# Designing a nanobody against a PqqD family protein

The target is the HPr-rel-A system PqqD family protein from Dechloromonas.

Target sequence: MPEAIIFLQSTDLIFRVFEDEDLAVVYDPRNGNTHLFSIVAHELYQLLASAPATLQELKFSLFQRFSDDDQDMITAAVDAAFVQLQCADLIDIVAN

Starting nanobody, numbered sequentially: QVQLVESGGGVVQTGDSLMLSCTVSGHISSDSTMGWFRQTPRKQREFVAAIILSNGATIYGNSVKGRFTVSRDNAKNMVYLRMNSLKPEDTAVYFCAVKDPDYYGGYLAFPWTYWGQGTQVTVSS

Predicted starting complex, target first:
């Protein structure tokens, strides 16, 4: 099955990260909105800012970064973070 | 093995157009994505544009969208980057790269593993 390629619609977001609380406050200059993102959503954004990627490539990158954590927990966190990015109109996809 | 060779770089003026070419030799899968990246001494490498070889779908970085066009000629094993309305900020070494899902089994942290040597683009004000 071909994997869709995910890319950012904006790289101009401004983050303030609060790692102790597992969140980032995000300002979107496109529309003036403010969001609360998980740390995982912030990490996905940074990965996508460097290059478009498939969801599996993003999950693999985070598995390596958080190698001490349960992979099922990482998968669930990535899926939830992807929804945060979608709801903020930050990502789009291209079918492969 | 797989080799990528960029050409078409040079010195141009603000507002000019330029076309870069990338020739691929060796075997890559039909599902591969060809990409263009650029690097300046002061910044991390920046994604510019990509094209999926199998279906021709394109992706553009925000800073170049609307100005740059990526295209392919699968018969010649070539990918092109047409750069219009060039700005001094576009000055960089431009690299062609390939993401080949068959080569890695799809589980690399940064799957762009085949790279050219780069071609310099300099935009004068």
């Amino acid at each position: 099955m071909p994997e869709a390629i995910i890319f950012l619609q904006s790289t101009d977001l401004i983050f303030r990260v609060f790692e102790d609380e597992d969140l980032a406050v995000v300002y979107d200059p496109r529309n003036g909105n403010t969001h609360l993102f998980s740390i995982v959503a912030h990490e996905l954004y940074q990965l996508l800012a460097s290059a478009p990627a498939t969801l599996q490539e993003l999950k693999f990158s985070l598995f390596q970064r958080f190698s001490d954590d349960d992979q099922d927990m990482i998968t669930a966190a990535v899926d939830a973070a992807f929804v945060q990015l979608q709801c903020a109109d930050l990502i789009d996809i291209v079918a492969n | 093995q797989v080799q990528l060779v960029e050409s078409g770089g040079g010195v141009v003026q603000t507002g000019d157009s330029l076309m870069l070419s990338c020739t691929v030799s060796g075997h890559i899968s039909s599902d591969s994505t060809m990409g263009w990246f650029r690097q300046t001494p002061r910044k991390q490498r920046e994604f510019v544009a990509a094209i999926i070889l199998s279906n021709g779908a394109t992706i553009y970085g925000n800073s170049v969208k609307g100005r740059f066009t990526v295209s392919r000629d699968n018969a010649k094993n070539m990918v092109y980057l047409r750069m219009n309305s060039l700005k001094p900020e576009d000055t960089a070494v431009y690299f062609c790269a390939v993401k080949d899902p068959d080569y890695y089994g799809g589980y690399l942290a940064f799957p762009w593993t085949y790279w050219g040597q780069g071609t310099q683009v300099t935009v004068s004000s």

All structures and binding outcomes here are computed predictions, and none has been measured.

## Step 1: What does tyrosine in place of Ile59 do?

Ile59, in the nanobody's CDR2 loop, rests against the target's Ile5, Phe7, Pro52 and Val94.

Prediction: The variant ranks far worse than the starting design, which remains the current lead. No reliable binding arrangement emerges. Tyrosine's large ring and polar hydroxyl may fit this hydrophobic patch poorly.

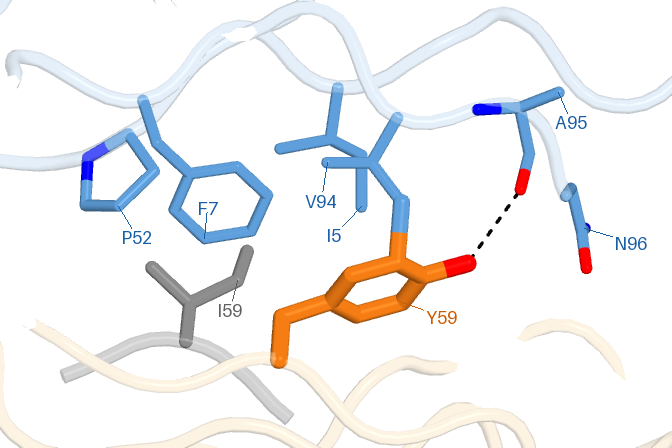
Tyrosine (orange) in place of Ile59 (gray), with target residues including Ile5, Phe7, Pro52 and Val94 in blue. The close-ups each come from a single predicted structure, whose polar contacts are dashed; some don't hold up in repeat predictions, and the text doesn't count them.

## Step 2: How does tryptophan in place of Phe110 fare?

Phe110, in the binder's CDR3, only grazes the target's Ala51.

Prediction: The ranking is about the same, so the mutation is not kept. Trp110 lies against target Ser61, binder Tyr104 meets target Phe60, and binder Trp112 hydrogen-bonds to the backbone of target Pro52. Binder Phe47 loses its contact with Ala51. The contacts seem to rearrange without a net benefit.

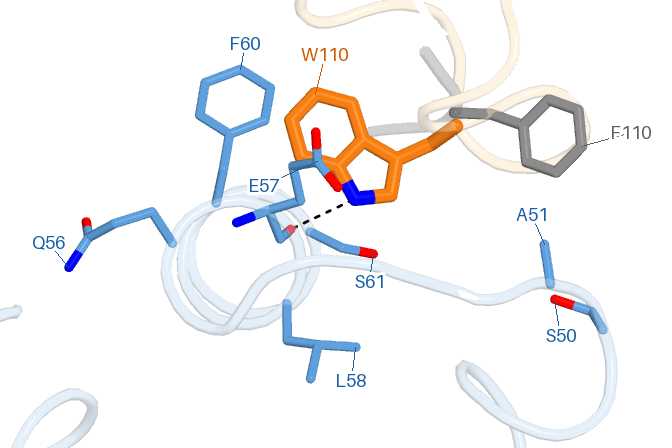
Tryptophan in place of Phe110, with target residues including Ala51, Phe60 and Ser61.

## Step 3: What happens with histidine in place of Asp31?

Asp31, in the binder's CDR1, makes slight contact with Asn96, the target's last residue.

Prediction: This design ranks better and becomes the current lead. His31 settles against the target's Pro2, and its backbone hydrogen-bonds to Asn96. The ring probably offers proline a better packing surface than aspartate does, and removing a negative charge near the target's C-terminus may also help.

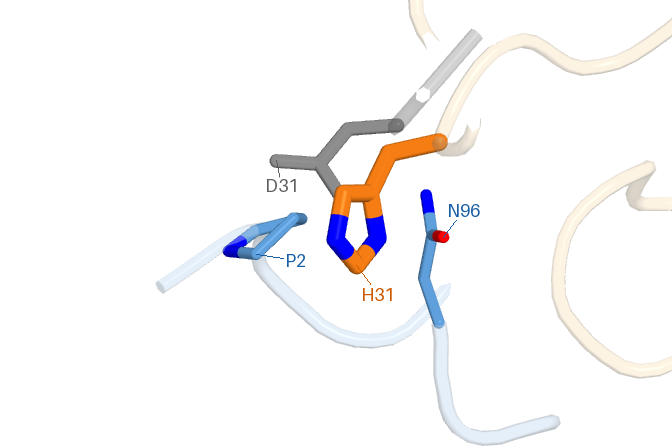
Histidine in place of Asp31, with target Pro2 and Asn96.

## Step 4: What about phenylalanine in place of Tyr107?

In the current lead, CDR3's Tyr107 just brushes the target's Phe60.

Prediction: The calculation strongly disfavors the mutation, and tyrosine stays. The binder shifts on the target, and Phe107 has no lasting contact with it. Only a hydroxyl is removed, and the old contacts do not explain so large an effect.

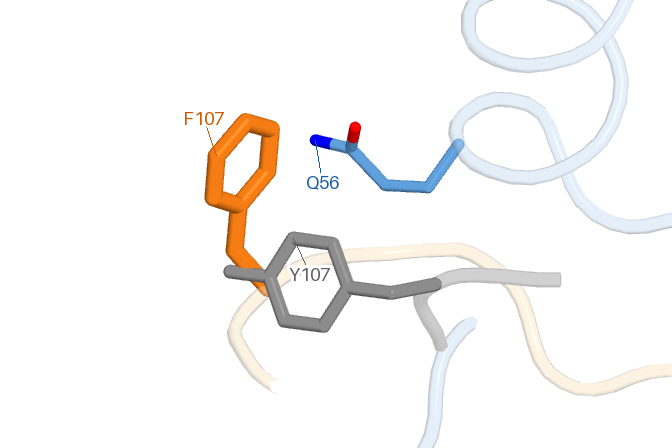
Phenylalanine in place of Tyr107, superimposed, with target Gln56.

## Step 5: How does glutamate in place of Ile59 compare?

The binder's Ile59 covers the target's Ile5, Phe7, Pro52 and Val94.

Prediction: Binding is predicted to be far weaker, so isoleucine is retained. The variant cannot be placed with confidence, probably because burying a charge among nonpolar side chains is costly.

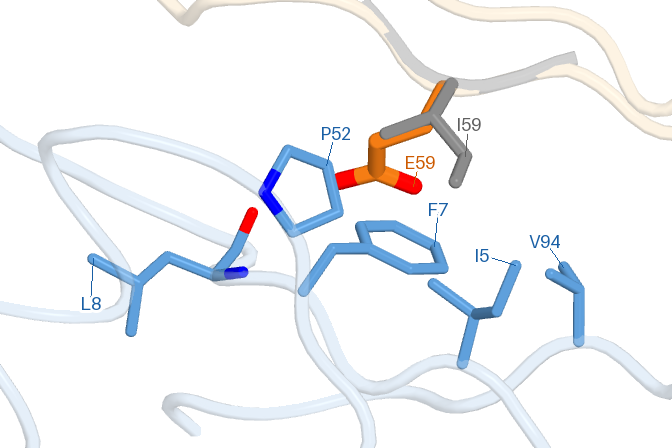
Glutamate in place of Ile59, superimposed, with target Ile5, Phe7, Leu8, Pro52 and Val94.

## Step 6: What does aspartate in place of Asn55 change?

Asn55, in the binder's CDR2, hydrogen-bonds to the backbone of the target's Ala95.

Prediction: The variant ranks far worse and is dropped, with no dependable model of the complex. Aspartate has nearly asparagine's shape but lacks its hydrogen-bond donor, which the target backbone may require.

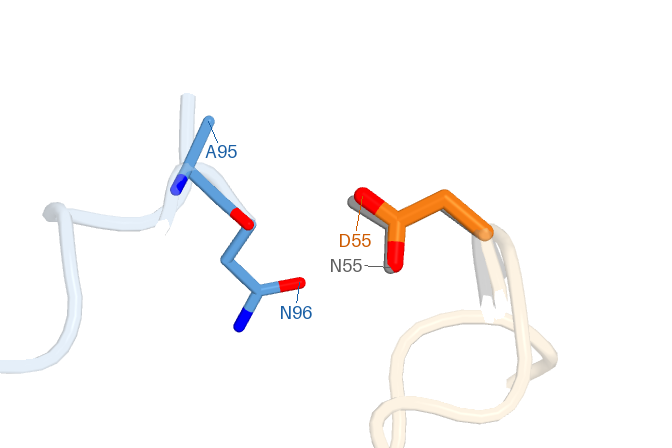
Aspartate in place of Asn55, superimposed, with target Ala95 and Asn96.

## Step 7: How does histidine in place of Ile52 rank?

The binder's Ile52, also in CDR2, sits against the target's Ile5, Val94 and Asn96.

Prediction: It ranks far worse, leaving the current lead unchanged. No convincing complex forms. A flat, polar ring is probably a poor substitute for a branched hydrocarbon on these strand residues.

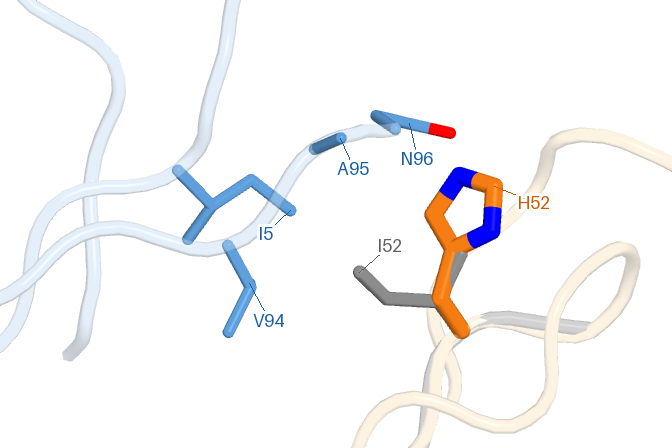
Histidine in place of Ile52, superimposed, with target Ile5, Val94, Ala95 and Asn96.

## Step 8: What follows from histidine in place of Tyr104?

Tyr104, in the binder's CDR3, leans on the target's helix residue Glu57 and hydrogen-bonds to it.

Prediction: Predicted binding hardly changes, and tyrosine stays. His104 makes no consistent target contact, which suggests that tyrosine's interaction with Glu57 contributes little.

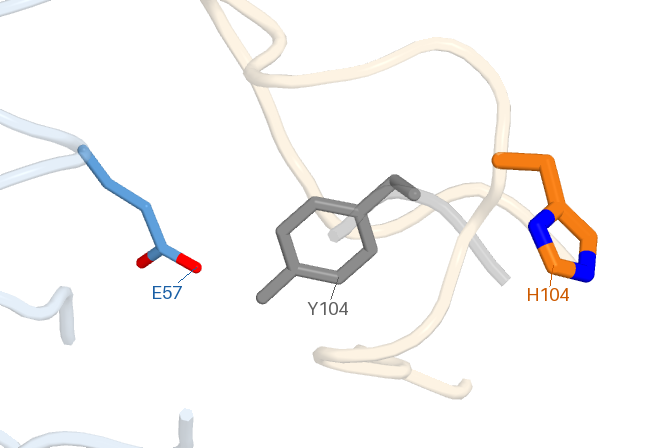
Histidine in place of Tyr104, with target Glu57.

## Step 9: What does threonine in place of Ile59 do?

The binder's Ile59 still contacts the target's Ile5, Phe7, Pro52 and Val94.

Prediction: Threonine is heavily disfavored and is not kept. The binder's placement becomes uncertain. Although threonine branches like isoleucine, it is smaller and more polar, so it probably covers the patch inadequately.

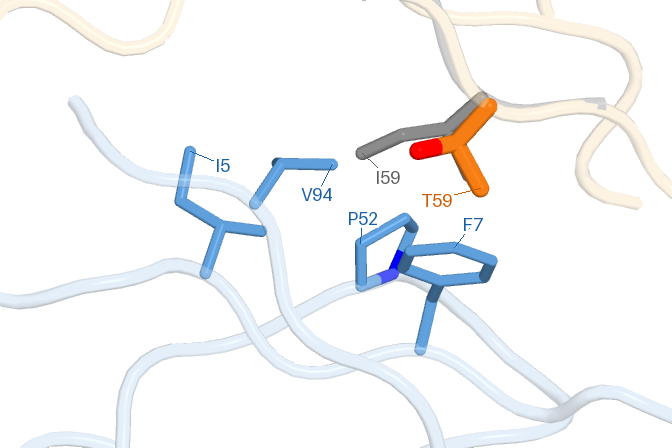
Threonine in place of Ile59, superimposed, with target Ile5, Phe7, Pro52 and Val94.

## Step 10: How does glutamine in place of Ala57 fare?

Ala57, in the binder's CDR2, lightly touches the target's Val94.

Prediction: The design ranks far worse, so alanine remains. There is no trustworthy arrangement to inspect, but a longer, polar side chain may lack room beside Val94.

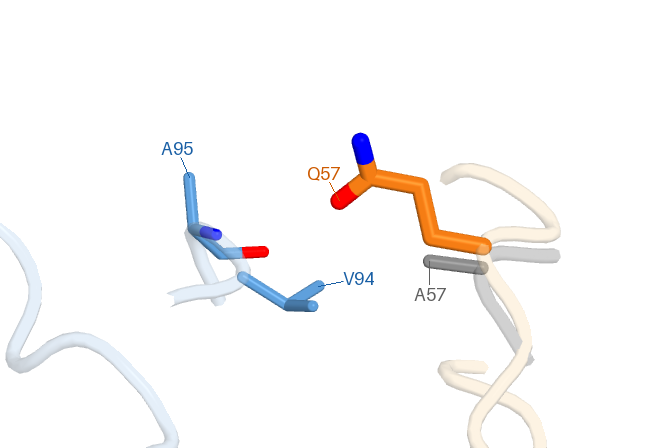
Glutamine in place of Ala57, with target Val94 and Ala95.

## Step 11: What happens with isoleucine in place of His31?

The binder's His31 rests on the target's Pro2 and uses its backbone to hydrogen-bond to target Asn96.

Prediction: Predicted binding is much weaker, and histidine is retained. Ile31 holds no stable contact with the target. Since aspartate also ranks below histidine, the ring's shape or hydrogen bonding may matter more than simply removing a charge.

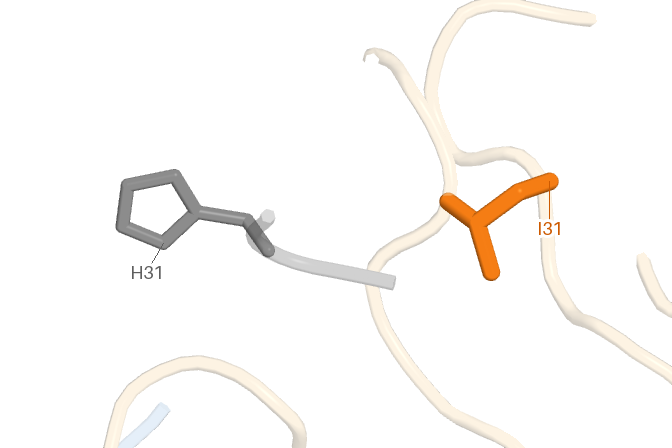
Isoleucine in place of His31, superimposed.

## Step 12: What about arginine in place of Tyr104?

The binder's Tyr104 meets the target's Glu57 through packing and a hydrogen bond.

Prediction: The calculation has no clear preference, so the current lead stands. Despite its positive charge, Arg104 forms no persistent contact with Glu57, while binder Pro101 gains one with target Pro2. Nearby opposite charges do not guarantee a salt bridge.

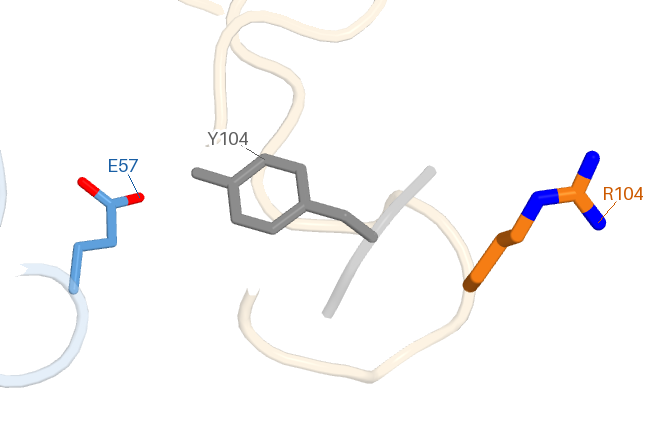
Arginine in place of Tyr104, with target Glu57.

## Step 13: How does valine in place of Thr33 compare?

Thr33, in the binder's CDR1, has only marginal contact with the target's Ile5 and Asn96.

Prediction: Valine is favored and joins His31 in the current lead. Val33 packs against Ile5, which binder Ile52 stops doing, and His31 gains packing against Asn96. Exchanging a hydroxyl for a methyl group likely suits the nonpolar Ile5 while adding little bulk.

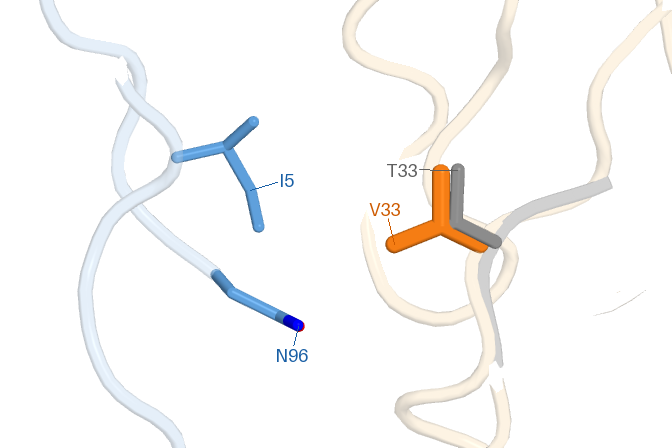
Valine in place of Thr33, with target Ile5 and Asn96.

## Step 14: What does valine in place of Leu108 change?

Leu108, in the binder's CDR3, skims the target's Glu57 and Phe60.

Prediction: The ranking is essentially level, and leucine stays. Val108 touches the same residues just as lightly, so this side chain probably adds little to the interface.

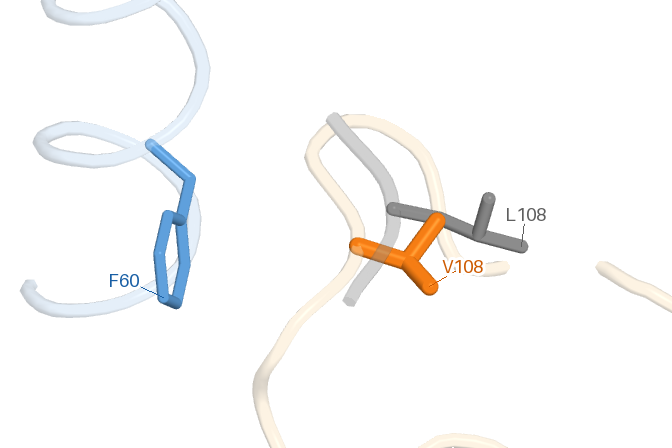
Valine in place of Leu108, with target Phe60.

## Step 15: How does valine in place of Asn55 rank?

The binder's Asn55 still hydrogen-bonds to the backbone of target Ala95.

Prediction: It ranks far worse and is discarded. No well-defined complex appears. Valine's side chain cannot hydrogen-bond, which, together with the aspartate result, suggests that this position needs a donor.

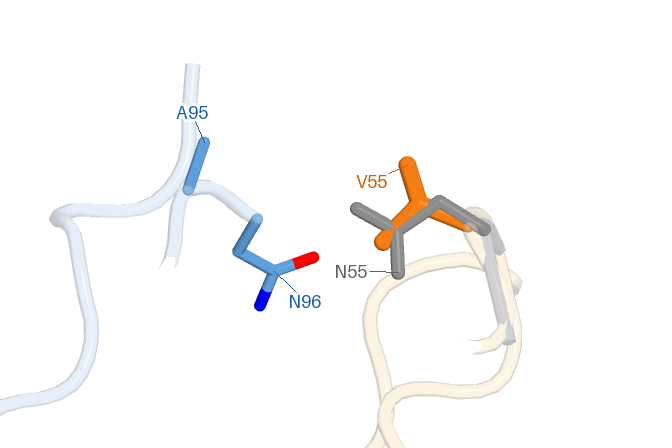
Valine in place of Asn55, superimposed, with target Ala95 and Asn96.

## Step 16: What follows from glutamine in place of Ile59?

In the current lead, Ile59 nestles against the target's Ile5, Phe7 and Pro52.

Prediction: Computed binding is far weaker, and isoleucine stays. The variant finds no reliable position on the target. Glutamine is neutral, so charge alone cannot explain the losses here. Every replacement tried adds polarity and alters shape, and both may matter.

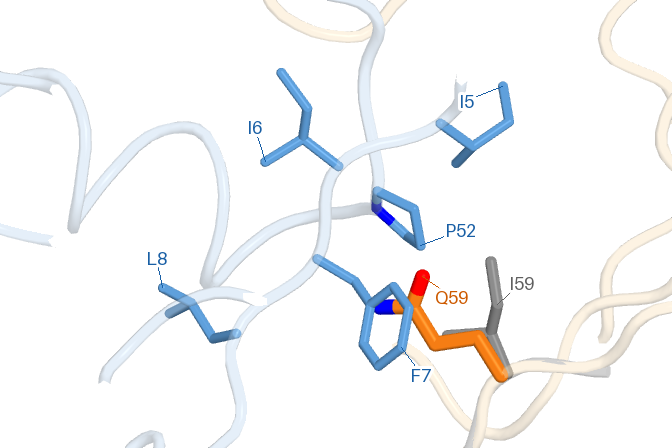
Glutamine in place of Ile59, superimposed, with target residues including Ile5, Phe7 and Pro52.

## Step 17: What does lysine in place of Ser54 do?

Ser54, in the binder's CDR2, hydrogen-bonds to the target's Asn96.

Prediction: The calculation strongly disfavors lysine, so serine is kept. The complex cannot be modelled confidently. Lysine may be too long to reproduce serine's close hydrogen bond.

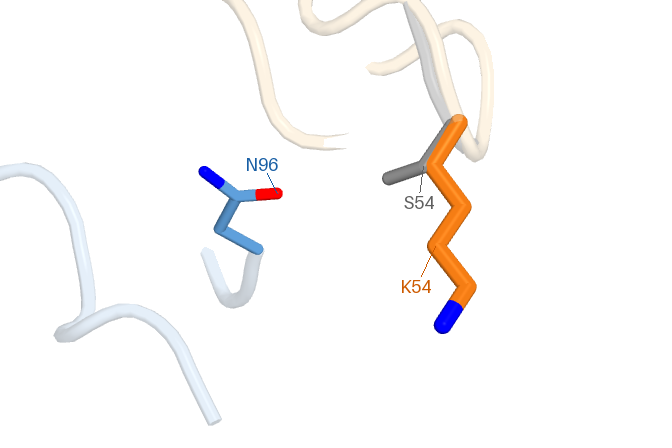
Lysine in place of Ser54, superimposed, with target Asn96.

## What this target wants from a binder

The best design carries histidine in place of Asp31 and valine in place of Thr33. It ranks far better than the start, and its interface is predicted with confidence.

Final sequence: QVQLVESGGGVVQTGDSLMLSCTVSGHISSHSVMGWFRQTPRKQREFVAAIILSNGATIYGNSVKGRFTVSRDNAKNMVYLRMNSLKPEDTAVYFCAVKDPDYYGGYLAFPWTYWGQGTQVTVSS

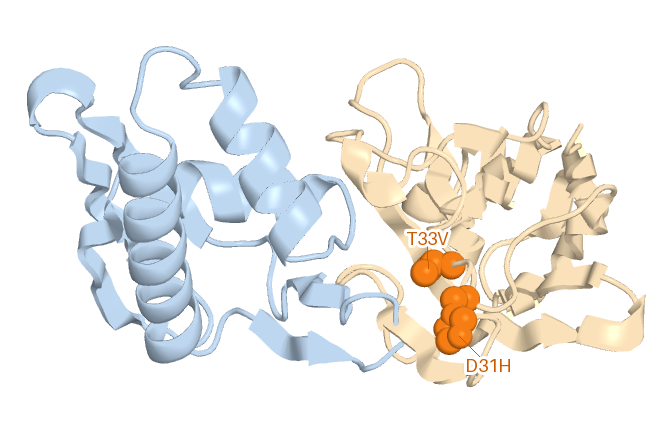
The final complex, with the target pale blue, the binder pale orange, and binder His31 and Val33 as orange spheres.

The predictions favor branched hydrophobic side chains over the target's Ile5, Phe7, Pro52 and Val94: isoleucine at binder positions 52 and 59, and valine at 33. At the target's chain ends, they favor binder His31 against Pro2 and Asn96, with hydrogen bonds from binder Ser54 to target Asn96 and from binder Asn55 to the backbone of target Ala95.

The binder's framework residues Phe37 and Phe47 also cover target Ala51, and its Lys99 forms a salt bridge with target Glu57, though no step tests these. Binder positions 104, 108 and 110 tolerate the mutations tried without benefit.

The calculations argue against polar or charged replacements for the binder's Ile52 and Ile59, long side chains at its Ser54 and Ala57, and loss of the Asn55 amide, the His31 ring or the Tyr107 hydroxyl.